The target was a BON domain-containing protein from Phenylobacterium.

Target sequence: MPELAIYPISDLRIRVEVQDRLRHTPGLDASDIEVKVDHCEVRLGGVVWSDADALRAVAVAVAVDGVKRVKNTLLVQAKRGGMGTGFLAP

Starting minibinder: SPSSSSSSSFEEVLEEIEREIEEEELDEELRELFITAMRLMMSFMERRGKPPSALRVAFSSFIAALRASRRSSREAFAAFFLAILDN

Backbone model:
Amino acid sequence: MPELAIYPISDLRIRVEVQDRLRHTPGLDASDIEVKVDHCEVRLGGVVWSDADALRAVAVAVAVDGVKRVKNTLLVQAKRGGMGTGFLAP
Amino acid sequence: SPSSSSSSSFEEVLEEIEREIEEEELDEELRELFITAMRLMMSFMERRGKPPSALRVAFSSFIAALRASRRSSREAFAAFFLAILDN
Repeated sequence: MPELAIYPISDLRIRVEVQDRLRHTPGLDASDIEVKVDHCEVRLGGVVWSDADALRAVAVAVAVDGVKRVKNTLLVQAKRGGMGTGFLAP
Repeated sequence: SPSSSSSSSFEEVLEEIEREIEEEELDEELRELFITAMRLMMSFMERRGKPPSALRVAFSSFIAALRASRRSSREAFAAFFLAILDN
């Protein structure tokens, strides 16, 4: 019977902790963020609504013990109500 | 008067920050992680039209918080990141 490997348990713990911290980050809608962890590398995917939110997710992942790298593949989208198309953005 | 020696770019400020991170007593993995995260913060500030000095000030605040606090460097770094983004 194969023993539980420390590597898979570490990646699982990291993933669960990142997901939990994202859910508890004020002002961050984490419902469409996907978290994958492989060899202590956290890959953040899915959708956020601003580039600031993407960086909030990165900061959350950096805080988790054992994380060695964070890759940001989040898609930044305007919120669904963006009909008349915004105009002048800073 | 505008800062006449203001030829500093975001890249120059980041290089100074990378050297300062290398001087801190941190694990090699943490150094690389923090440098990578600072590059993302740089890109964010540049897109928002922030001056390079904003990145310098942000990093100086992080270092001050890190040295004043006995908590983990990861938590200090994340807290400073989140504080900047919430402004």

Every structure and binding effect described here was predicted by computation, not measured.

## Round 1: Position 81

We began with F81I in the binder's fourth helix, where Phe81 rested on target Ala59. Predicted binding was greatly reduced. No reliable complex emerged, so the contacts could not tell us why.

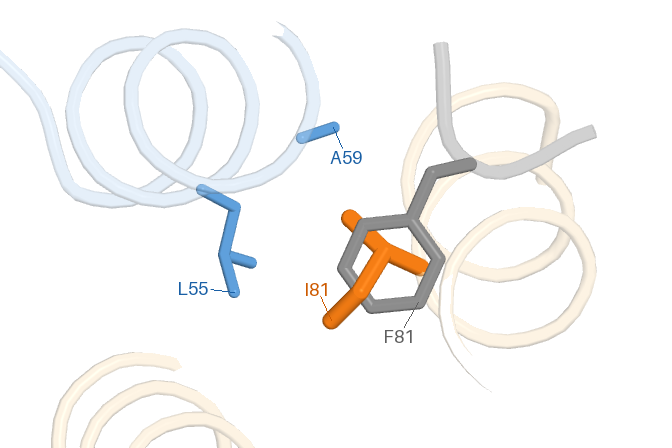
F81I near target Leu55 and Ala59, with the old side chain gray, the new one orange and target residues blue. Dashes in these pictures mark polar contacts in a single prediction; the text goes by what most predictions agree on, which may be fewer bonds.

## Round 2: Positions 17, 82 and 85

Next came I17S+L82V+L85I. Binder Ile17 had no steady target partner, Leu82 touched target Arg56 and Ala59, and Leu85 met target Ala52, Leu55 and Arg56. The variant ranked far lower and could not be placed confidently. Two beta-branched replacements may have strained helix 4, but no mutation was isolated.

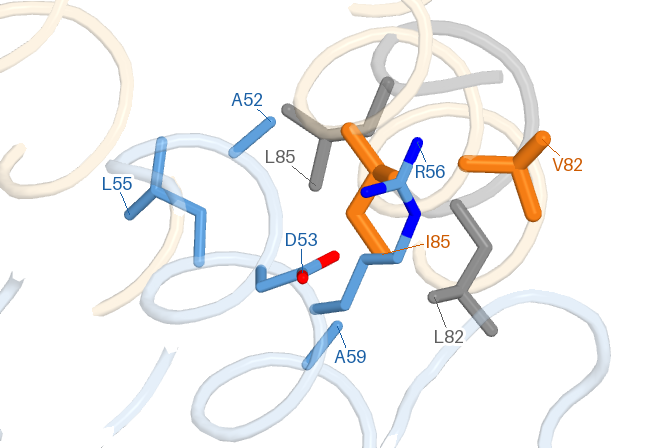
L82V and L85I, overlaid on the earlier pose, near target Leu55, Arg56 and Ala59.

## Round 3: Position 77

F77P replaced a ring lying against target Val62. The calculation strongly disfavored it and found no convincing arrangement. Proline lacks a backbone amide hydrogen and probably disrupted helix 4.

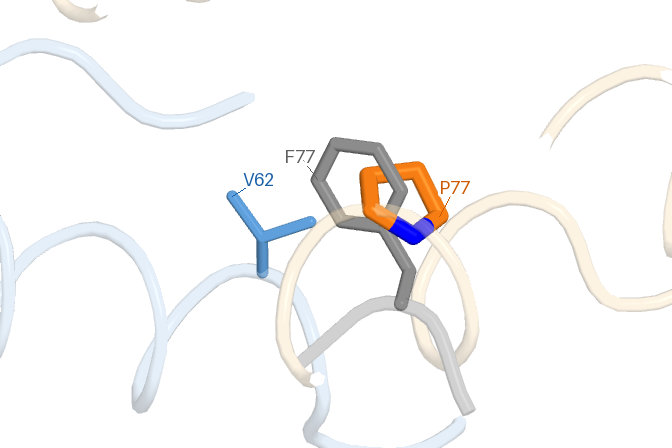
F77P beside target Val62.

## Round 4: Positions 44 and 85

F44T+L85D changed two residues that both touched target Ala52 and Leu55. This was a much poorer predicted binder, with no dependable pose. Polar replacements plausibly suited that nonpolar patch badly.

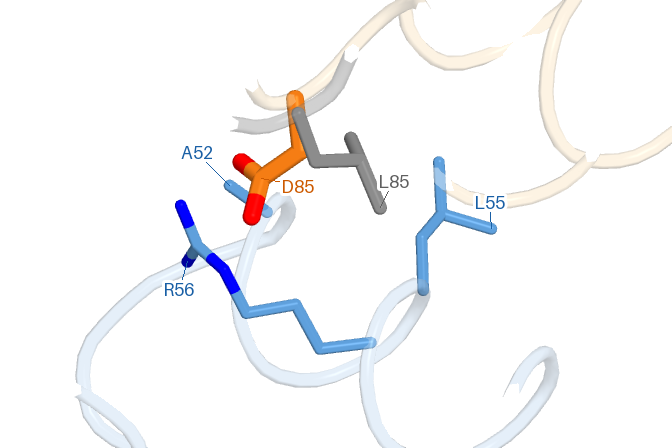
L85D, overlaid on the earlier pose, near target Ala52, Leu55 and Arg56.

## Round 5: Positions 33, 74 and 75

Then came L33M+R74I+E75D. Binder Leu33 touched target Val62 and Arg69, while Glu75 grazed target Arg21. Binder Arg74 hydrogen-bonded to the target backbone at Val62, Val64 and Val67 and paired with Asp65. Predicted binding was sharply reduced, leaving the complex uncertain. Isoleucine's side chain cannot make those bonds, a likely contributor.

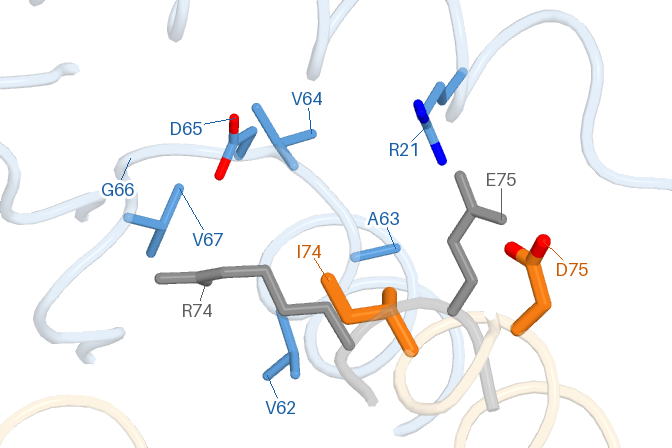
R74I and E75D, overlaid on the earlier pose, near target Arg21 and Val62 through Val67.

## Round 6: Positions 40 and 85

L40Q+L85I altered Leu40, which lay against target Leu55 and Val58, and Leu85, whose backbone hydrogen-bonded to target Arg56. Predicted binding improved, making this the best design so far.

Binder Gln40 now hydrogen-bonded to target Asn72. Ile85 kept the leucine's packing partners without the backbone bond, and binder Ala78 left target Ala63. The new polar contact may have helped, though the two mutations could not be credited separately.

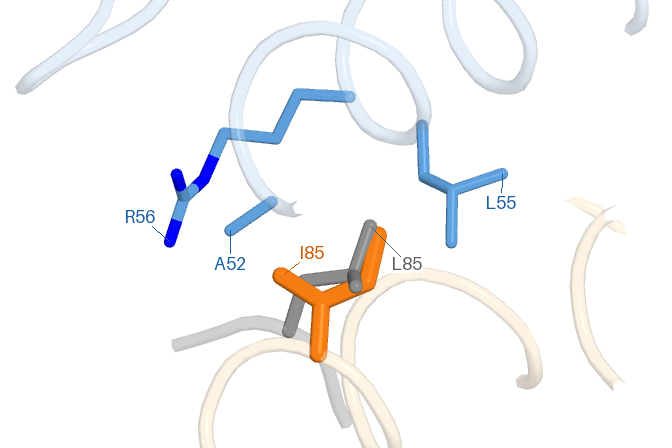
L85I near target Ala52, Leu55 and Arg56.

## Round 7: Positions 32, 33 and 74

E32I+L33F+R74K changed a glutamate brushing target Arg69, a leucine against target Val62, Arg69 and Val70, and the backbone-binding arginine. It ranked far below the best design so far. With no trustworthy pose, both extra bulk at 33 and lost bonds at 74 were possible causes.

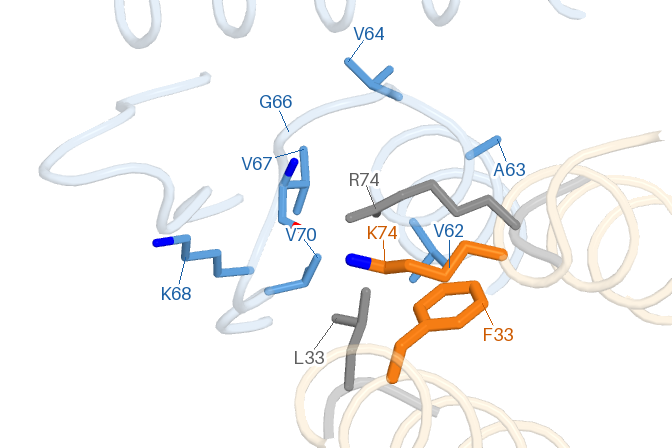
R74K and L33F, overlaid on the earlier pose, near target Val62, Val67 and Val70.

## Round 8: Position 81

F81I returned, now alongside Gln40 and Ile85, again replacing the ring on target Ala59. This time it was favored by the calculation and carried forward.

Ile81 reached both Leu55 and Ala59 on the target, and binder Arg74 gained packing against target Val67, while binder residues 77, 82 and 85 lost some contact. The same mutation had thus given opposite results, perhaps because the intervening changes had reshaped the space around target Leu55.

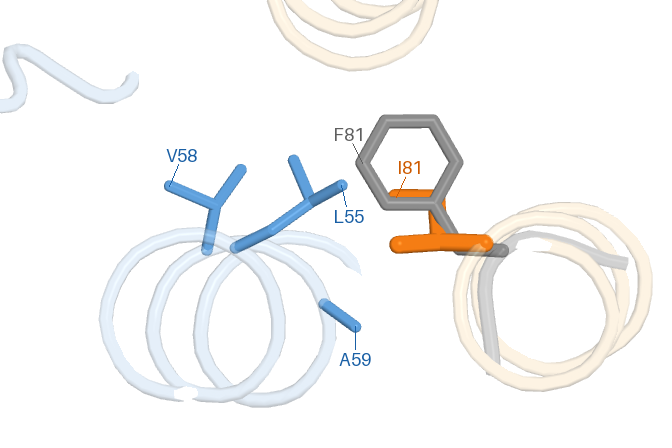
F81I near target Leu55, Val58 and Ala59.

## Round 9: Position 29

E29D shortened a glutamate that formed a salt bridge with target Lys68. Predicted binding was essentially unchanged, and the mutation was not kept. Asp29 still touched the lysine without the bridge, suggesting that the bridge mattered little.

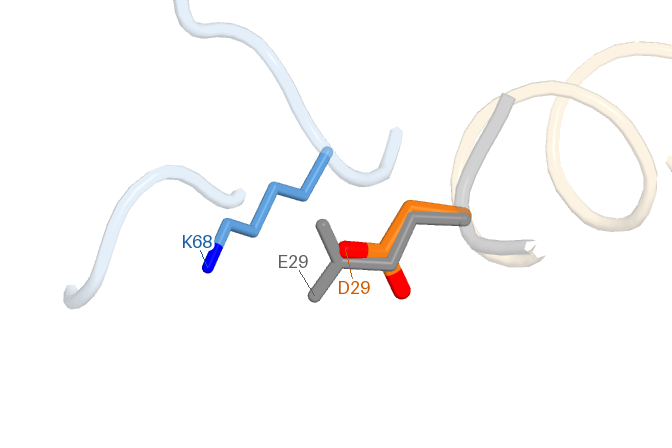
E29D beside target Lys68.

## Round 10: Positions 74 and 82

R74F+L82F replaced the arginine at the target's loop and the leucine on target Ala59. The pair was heavily disfavored and yielded no credible complex. Lost hydrogen bonds or crowding by the rings could have been responsible.

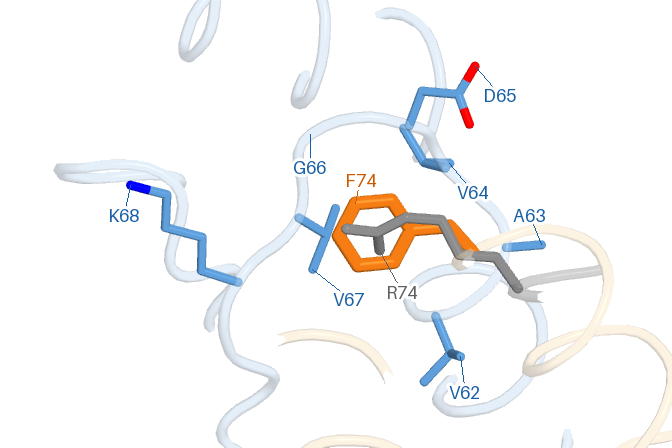
R74F, overlaid on the earlier pose, near target Val62 through Lys68.

## Round 11: Position 48

R48Q neutralized an arginine salt-bridged to target Asp51. The result ranked much lower. Gln48 made no steady contact, although binder Glu32 gained a bridge to target Arg69. In this background, the charge pair with Asp51 apparently mattered.

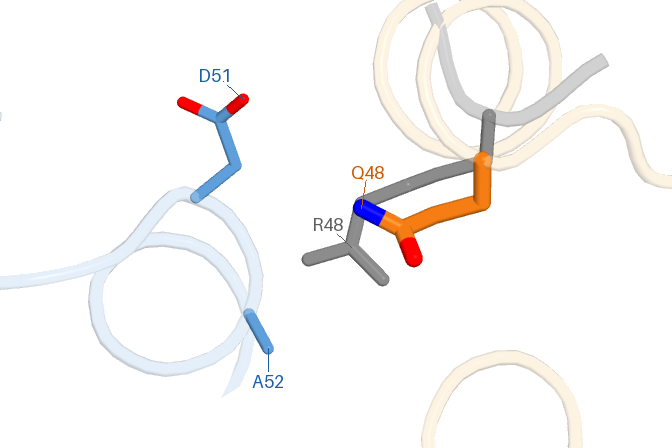
R48Q near target Asp51 and Ala52.

## Round 12: Positions 29, 74 and 85

E29Q+R74I+I85Q changed the partner of target Lys68, the loop-binding arginine, and the isoleucine on target Leu55 and Arg56. It was a far poorer predicted binder, with its placement unresolved. Losing Arg74 was again a suspect, as was the polarity at 85.

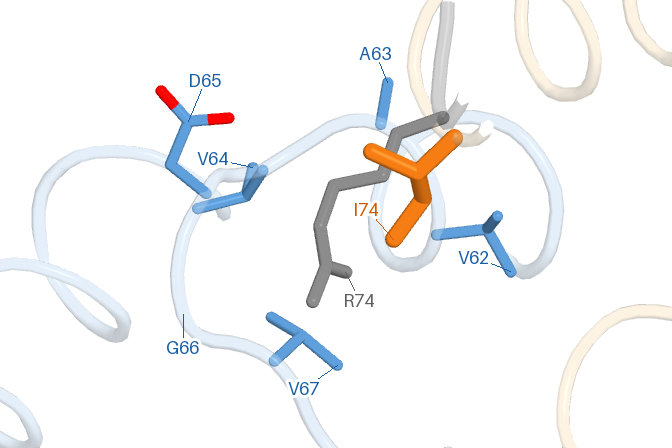
R74I, overlaid on the earlier pose, near target Val62 through Val67.

## Round 13: Positions 4, 41 and 77

In S4A+M41T+F77M, the serine had no stable target contact, the methionine touched target Leu55, and the phenylalanine only skimmed target Val62. The variant ranked about level and was set aside. Thr41 hardly reached that leucine while Met77 settled against the valine, so loss and gain may have cancelled. Binder Glu32 also paired with target Arg69.

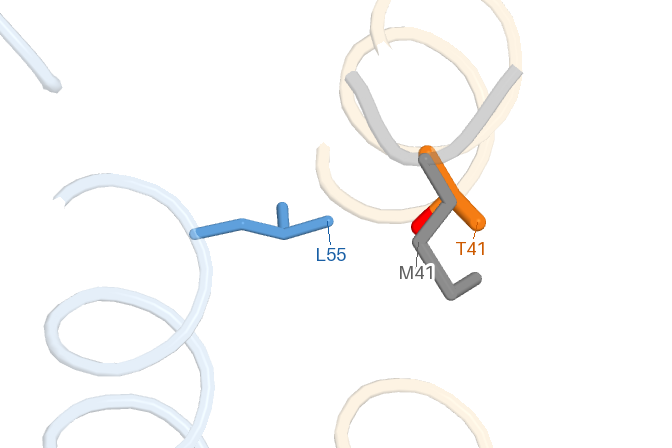
M41T beside target Leu55.

## Round 14: Position 74

R74K alone replaced the arginine bonded to the target backbone at Val62, Val64 and Val67. Predicted binding was severely reduced, and no reliable pose remained. Since lysine preserved the charge, the site probably needed arginine's flat guanidinium group, which can donate hydrogen bonds to several carbonyls at once.

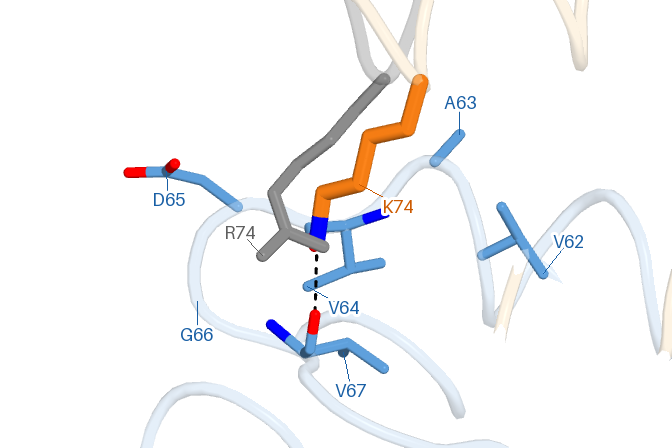
R74K near target Val62 through Val67.

## Round 15: Position 34

F34I removed a ring resting on target Val62. The calculation strongly disfavored the change. Ile34 made no lasting contact, presumably for lack of reach, and binder Asp86 lost its salt bridge to target Arg56.

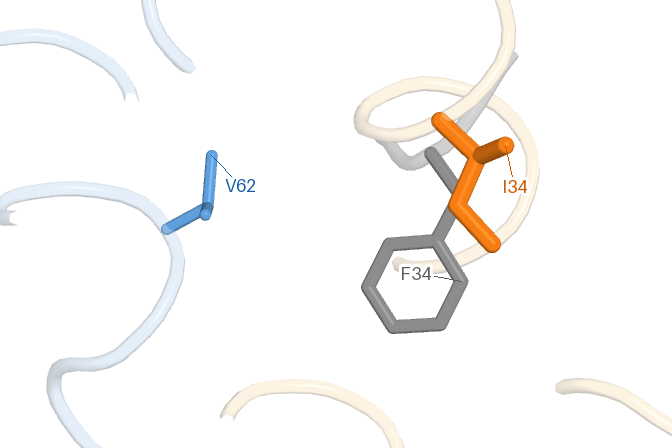
F34I beside target Val62.

## Round 16: Positions 29, 37 and 47

E29K+A37G+R47I changed the salt-bridge partners of target Lys68 and Asp51, plus an alanine grazing target Val58. This was a poorer predicted binder. Both bridges disappeared, as did the bonds from binder Gln40 to target Asn72 and binder Asp86 to target Arg56. New contacts around target Lys68 and Arg69 apparently could not compensate.

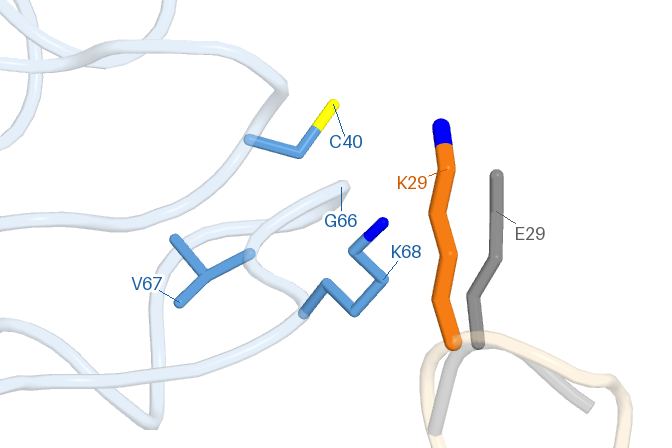
E29K near target Lys68, with the old binder overlaid on the new pose.

## Round 17: Positions 36, 48 and 58

T36D+R48Q+A58E altered the arginine paired with target Asp51 and two binder residues without steady target contacts. The combination ranked higher and became the best design so far.

Asp36 lightly touched target Arg69 and Val70, Gln48 grazed target Asp51, and Glu58 found no steady partner. Because R48Q alone had been strongly disfavored, one or both new acids presumably offset it. Attraction between binder Asp36 and target Arg69 was one possibility, but such faint contacts did not explain the gain.

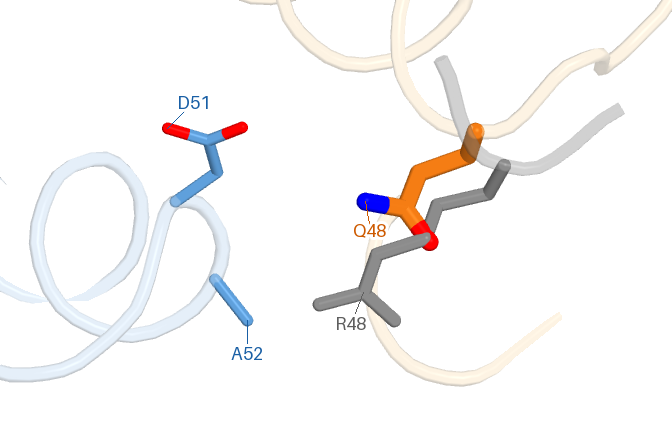
R48Q near target Asp51 and Ala52.

## Round 18: Positions 33, 47 and 74

L33F+R47Y+R74Y replaced the leucine against target Val62 and Lys68 through Val70, and the arginines engaging target Asp51 and the loop. Predicted binding was greatly reduced, with no well-defined complex. The aromatic rings probably could not reproduce the arginines' polar bonds.

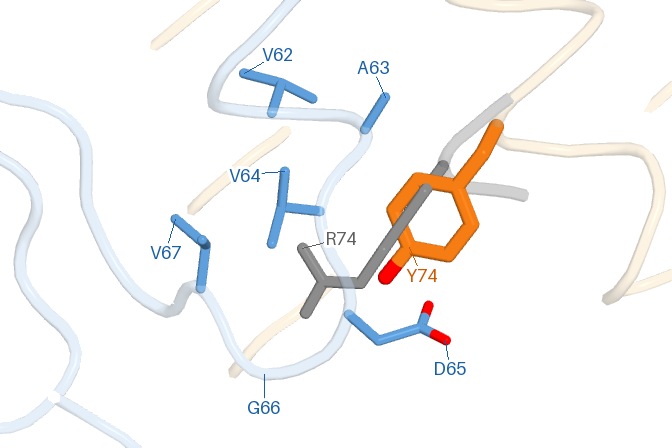
R74Y, overlaid on the earlier pose, near target Val62 through Val67.

## What the predictions favored

The best design overall came from round 17. It carried T36D+L40Q+R48Q+A58E+F81I+L85I and ranked far above the start, with a confidently predicted interface.

Final sequence: SPSSSSSSSFEEVLEEIEREIEEEELDEELRELFIDAMRQMMSFMERQGKPPSALRVEFSSFIAALRASRRSSREAFAAFILAIIDN

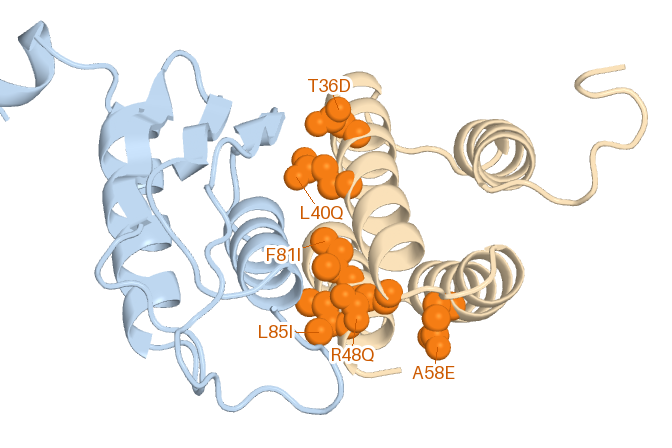
The final complex, with the target pale blue, the binder pale orange and the mutated side chains as orange spheres.

So what did this target want? Most clearly, the predictions favored arginine at binder position 74, bonding to the target backbone at Val62, Val64 and Val67. Every variant lacking it ranked far lower, including the lone change to lysine.

They also favored nonpolar cover for the target's helix. Binder Leu33, Phe34 and Phe77 surrounded target Val62, while binder Met41, Phe44, Ile81, Leu82 and Ile85 covered the patch around target Leu55 and Ala59. Polar contacts completed the interface, with binder Gln40, Arg47 and Asp86 meeting target Asn72, Asp51 and Arg56, respectively. The salt bridge from binder Glu29 seemed dispensable.

The calculations argued against proline in helix 4, against trading Phe34 for isoleucine and, less certainly, against polar residues at binder positions 44 and 85. Finally, F81I and R48Q each fared differently depending on the accompanying mutations, so a prediction made in one background was worth checking again in another.